# Mutating a minibinder against S-adenosylmethionine decarboxylase proenzyme

Our target was the S-adenosylmethionine decarboxylase proenzyme from a Gracilibacteria bacterium.

Target sequence: MNGNDYINLKFKNDNISAINKPKGTHILAEFYGIEESFGLTEDYLKEKMSLFVKQANLFELGNIFHSFGENSYTFVICLAESHFTLHSWPEDNYLTLDIFVCDYKKDNKEKAFDLFEKVAKFYNPKHIEKKIIYR

Starting binder: SLRAEFRALVNRDLALLKQLEAVARRLLEDPDNEADRREYDRLEAQSDATYARMKEVWREMKARRAAGLSDDDQ

Every structure and every effect on binding described here was predicted by computer rather than measured.

## R7K and V10Q

We begin with a pair of mutations in the binder's first helix. R7 had no steady contact with the target, while V10 rested against target Y44. Together, R7K and V10Q were predicted to improve binding greatly, and both were kept.

K7 still made no lasting contact. Q10, however, packed against target L40 and Y44 and hydrogen-bonded to the backbone of G39 and T41. An amide can satisfy exposed backbone as valine cannot, so Q10 probably mattered more, though neither mutation was tried alone.

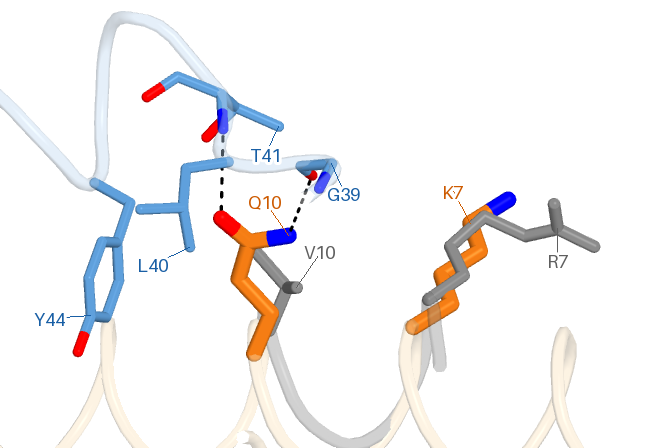
V10Q and R7K with target G39, L40, T41 and Y44, showing old side chains in gray, new ones in orange and target residues in blue. Throughout, dashed lines are the polar contacts of just the one model drawn; only those that persist from model to model count as bonds in the text.

## F6Y

One turn earlier in the helix, F6 lay against target G39. F6Y ranked about level with the best design so far and was dropped. The tyrosine kept that contact, and its hydroxyl apparently found nothing useful to do.

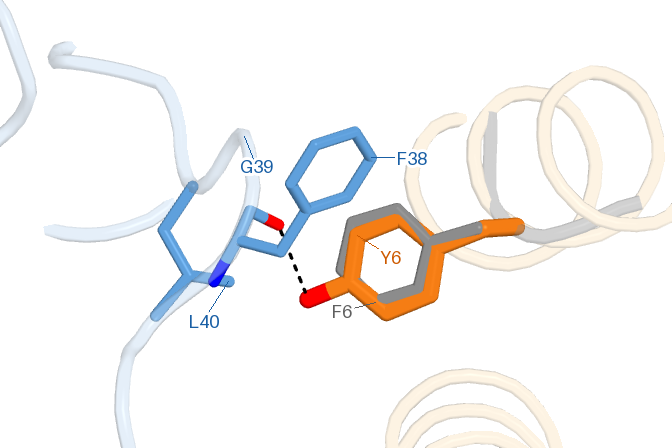
F6Y with target F38, G39 and L40.

## R25E

Farther along, R25 had no regular partner on the target. Reversing its charge with R25E had a positive predicted effect, and the mutation was carried forward. E25 formed a salt bridge with target K54, and binder A24 now packed against the same lysine. An acid plausibly suited that positive neighbor better than arginine had.

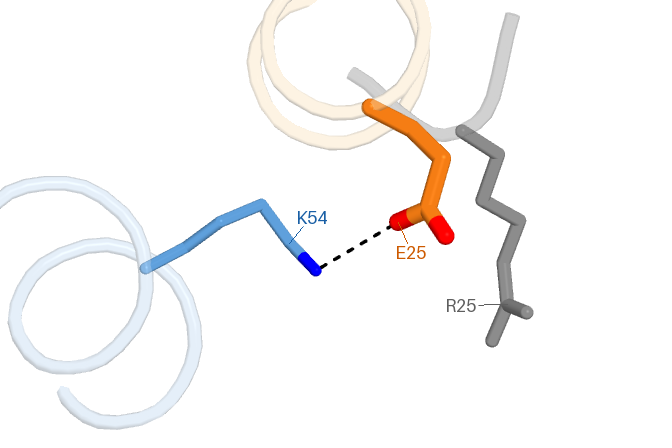
R25E with target K54.

## E21Q

Binder E21 had mixed company: it formed a salt bridge with target K54 and a hydrogen bond with S50, but sat near the like-charged E47. E21Q left predicted binding essentially unchanged, so glutamate stayed. Q21 kept the bond to S50 and packed against S50 and L51. Losing an attraction and a repulsion together may have evened out.

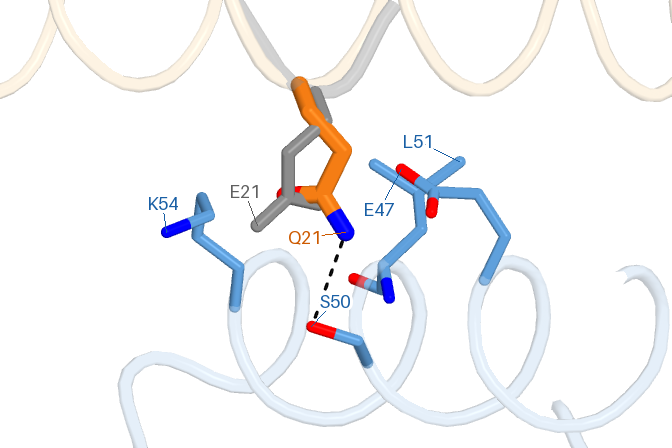
E21Q with target E47, S50, L51 and K54.

## A24K

Next came A24K, at the small residue touching target K54. This design underperformed in silico and was set aside. K24 still packed against K54, putting like charges side by side, which may explain the decline. Farther away, binder K55 and R59 lost contacts with target E36.

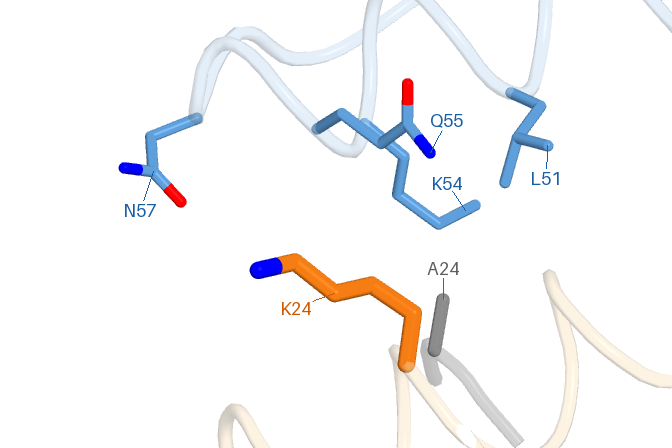
A24K with target L51, K54, Q55 and N57.

## L17Q

Binder L17 nestled among Y44, E47 and K48 on a target helix. L17Q ranked far lower than the best design so far and was rejected. The prediction gave no reliable binding pose, so we cannot describe new contacts. Most likely, a polar amide was a poor substitute for leucine against the tyrosine ring and the carbon stems of the charged residues.

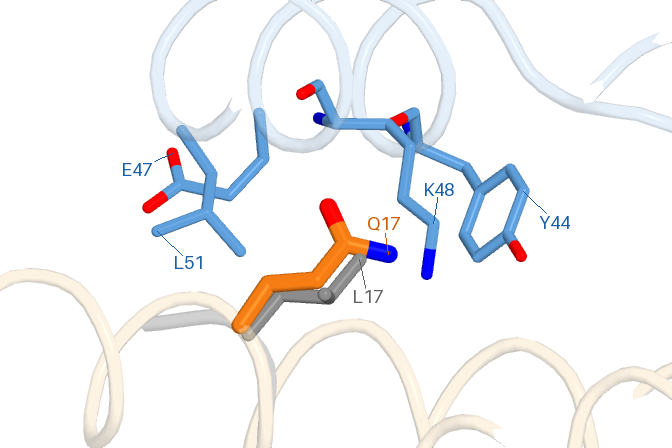
L17Q with target Y44, E47, K48 and L51.

## L17F

What about an aromatic ring against those same target residues? L17F was expected to reduce affinity, and leucine remained. F17 kept the old partners and reached target L51, but binder L14 lost its contact with target D43, K18 its contact with E47, and E21 its salt bridge with K54. The ring may have nudged the helix out of place, at a cost that new packing on target F38 did not repay.

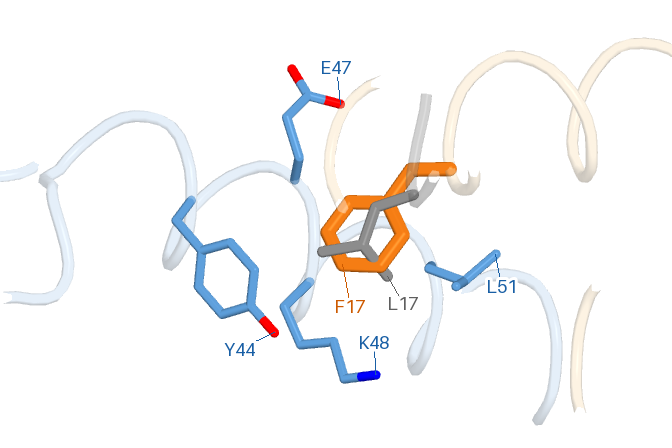
L17F with target Y44, E47, K48 and L51.

## M54I

Now to the binder's second helix, where M54 only grazed target L40. The predicted effect of M54I was strongly negative, and it was discarded. I54 packed against target Y44, while binder Q10 and L14 both lost contact with that ring. A stiff, branched side chain perhaps disturbed packing that flexible methionine had accommodated.

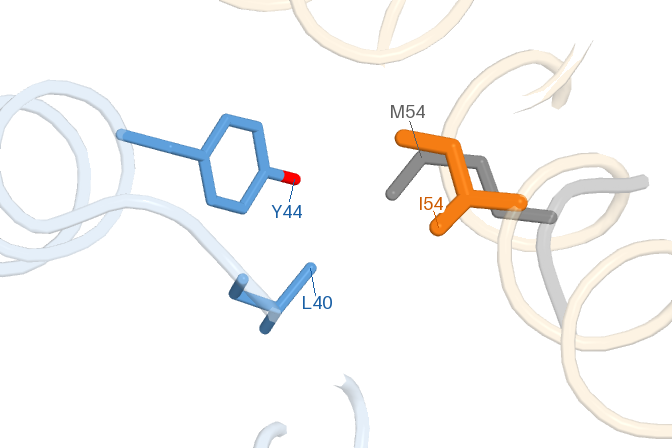
M54I with target L40 and Y44.

## E56A

Binder E56 had no consistent contact with the target. E56A made no appreciable difference in silico and was not kept. Alanine made no contact either, as we might expect outside the interface.

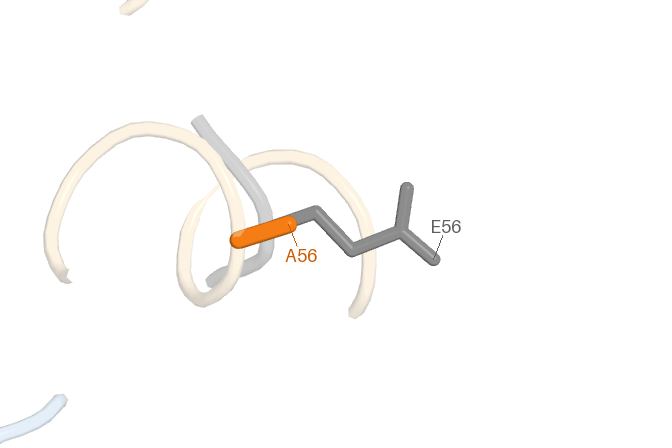
E56A, with no target residue near enough to draw.

## Y40F

Binder Y40 hydrogen-bonded to target Q55, and Y40F removed its hydroxyl. This design outperformed the best design so far in silico and replaced it. F40 packed against target L51 and Q55, binder L28 reached target N57, and binder F6 and Y51 picked up target F38. Nonpolar packing here seems to have been worth more than the hydrogen bond.

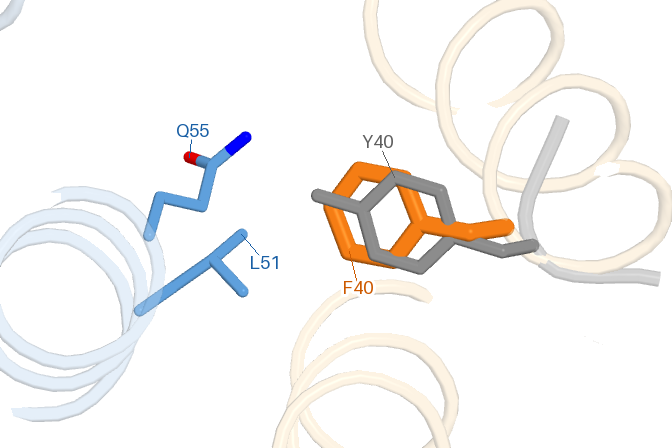
Y40F with target L51 and Q55.

## E21N

With E21N we return to the glutamate that lay between target E47, S50 and K54. The mutation was expected to enhance affinity and was carried forward.

N21 hydrogen-bonded to target E47, S50 and K54, and to the backbone of E47 and L51. The binder no longer had salt bridges to K54 from either position 21 or E25. Since glutamine had brought no gain earlier, removing the charge was probably not the whole story: the shorter amide appears to have fitted these partners better.

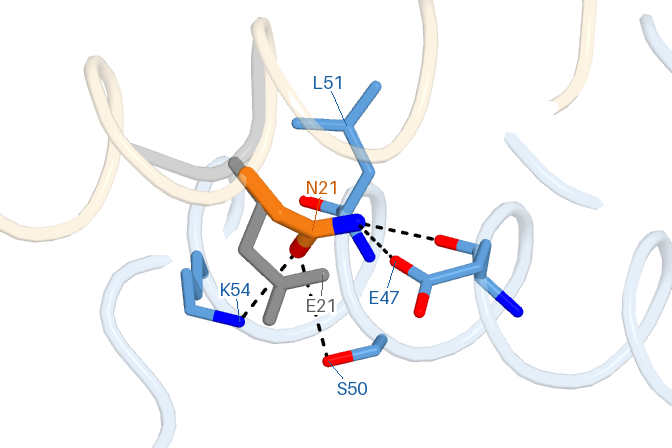
E21N with target E47, S50, L51 and K54.

## K62N

Late in the second helix, K62 just brushed target E36. With K62N, the ranking hardly moved, and lysine stayed. N62 had no steady partner, suggesting that the original contact had contributed little.

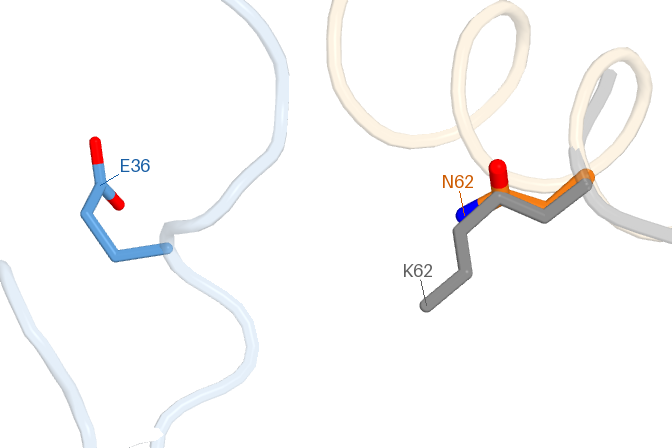
K62N with target E36.

## K18R and K62N

K62N, at that glancing contact, was then paired with K18R, where the binder's lysine lay against target E47. The predicted effect was neutral, and neither was adopted. R18 added a salt bridge to E47, N62 again had no partner, and binder N21 lost its hydrogen bond to target S50. One polar interaction may simply have replaced another.

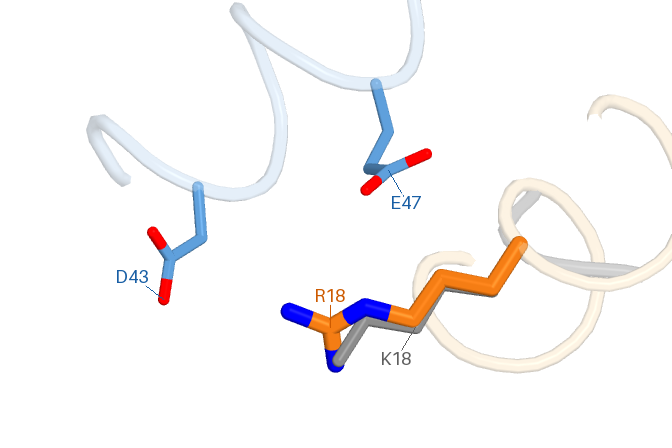
K18R with target D43 and E47.

## L28A and K55L

Binder L28 touched target K54 and N57, while binder K55 scarcely reached target E36. L28A with K55L performed about the same in silico, so both were dropped. A28 lost its contacts, L55 packed against target F38, and the salt bridge to target E35 passed from binder R59 to K62. Gains and losses may have balanced, or each may have been small.

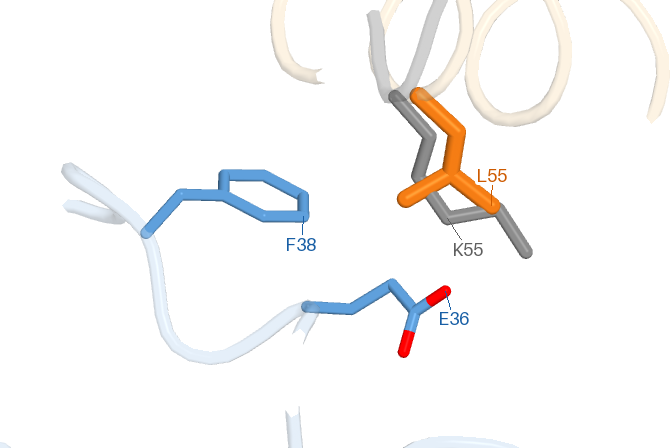
K55L with target E36 and F38.

## K55A

K55A trimmed that same binder lysine beside target E36. It ranked alongside the best design so far and was not retained. A55 had no steady contact, binder M54 lost its packing on target Y44, and R59 lost its salt bridge to target E35. The contacts do not explain why those losses cost so little.

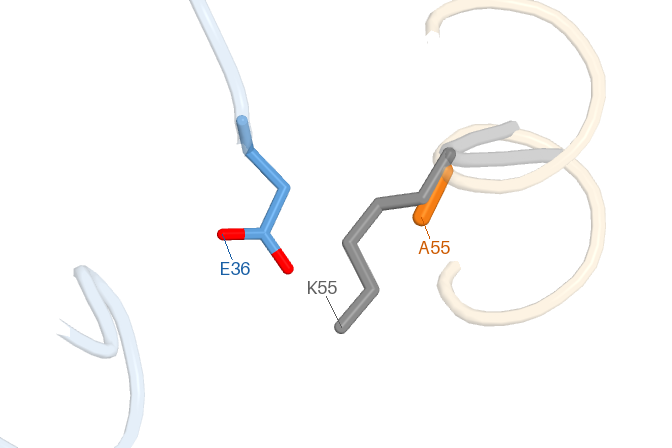
K55A with target E36.

## Q10W and L28W

Q10W and L28W put tryptophans where Q10 had bonded to the target's G39 and T41 backbone and where L28 had touched target K54 and N57. The pair was predicted to impair binding and was rejected.

W10 packed against target T41 and Y44 without the backbone bonds, and W28 lay against target N57 and L58. Binder F6 lost target G39, and L14 lost Y44. The missing hydrogen bonds are a likely cause, but we cannot separate the two mutations.

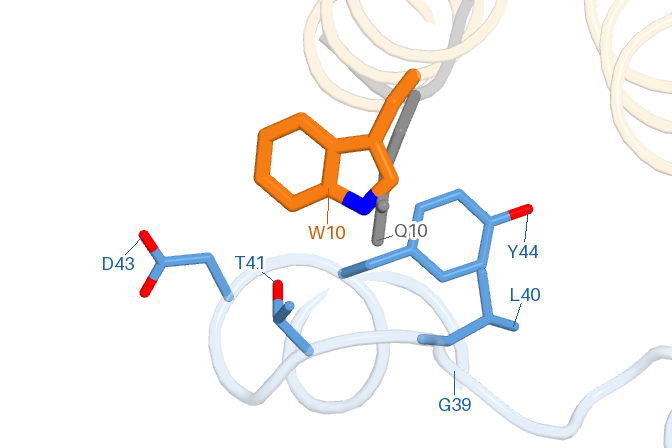
Q10W with target G39, L40, T41, D43 and Y44.

## The overall best design

The best design carried R7K, V10Q, E21N, R25E and Y40F. It ranked far higher than the starting binder, with a confidently predicted interface.

Final binder: SLRAEFKALQNRDLALLKQLNAVAERLLEDPDNEADRREFDRLEAQSDATYARMKEVWREMKARRAAGLSDDDQ

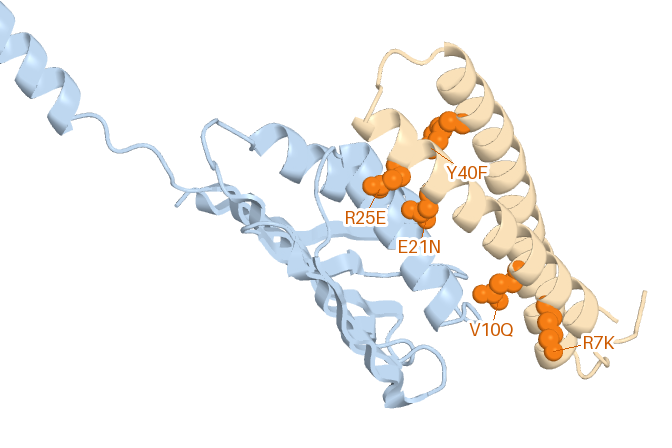
The final complex, with the target in pale blue, the binder in pale orange and side chains that differ from the start as orange spheres.

So what does this target want? The predictions favor close packing around its Y44, supplied by binder Q10, D13, L14, L17 and M54, with D13 adding a hydrogen bond. They prefer leucine at 17 and methionine at 54. They also favor well-placed amides: glutamine at 10 for the target's loop backbone, and asparagine at 21 for the helix bearing E47, S50 and K54. Beside target K54, they prefer alanine at binder position 24 and glutamate at 25, and against target L51 and Q55, phenylalanine at 40. Binder L20, Y51 and W58 also packed against the target, but were never varied.

The predictions argue against glutamine or phenylalanine at binder position 17, isoleucine at 54, lysine at 24, and tryptophans at 10 and 28 together. The changes tried at 6, 18, 55, 56 and 62 made little predicted difference. Above all, the predictions favor side chains that fit without displacing their neighbors, since an added contact alone did not guarantee a higher rank.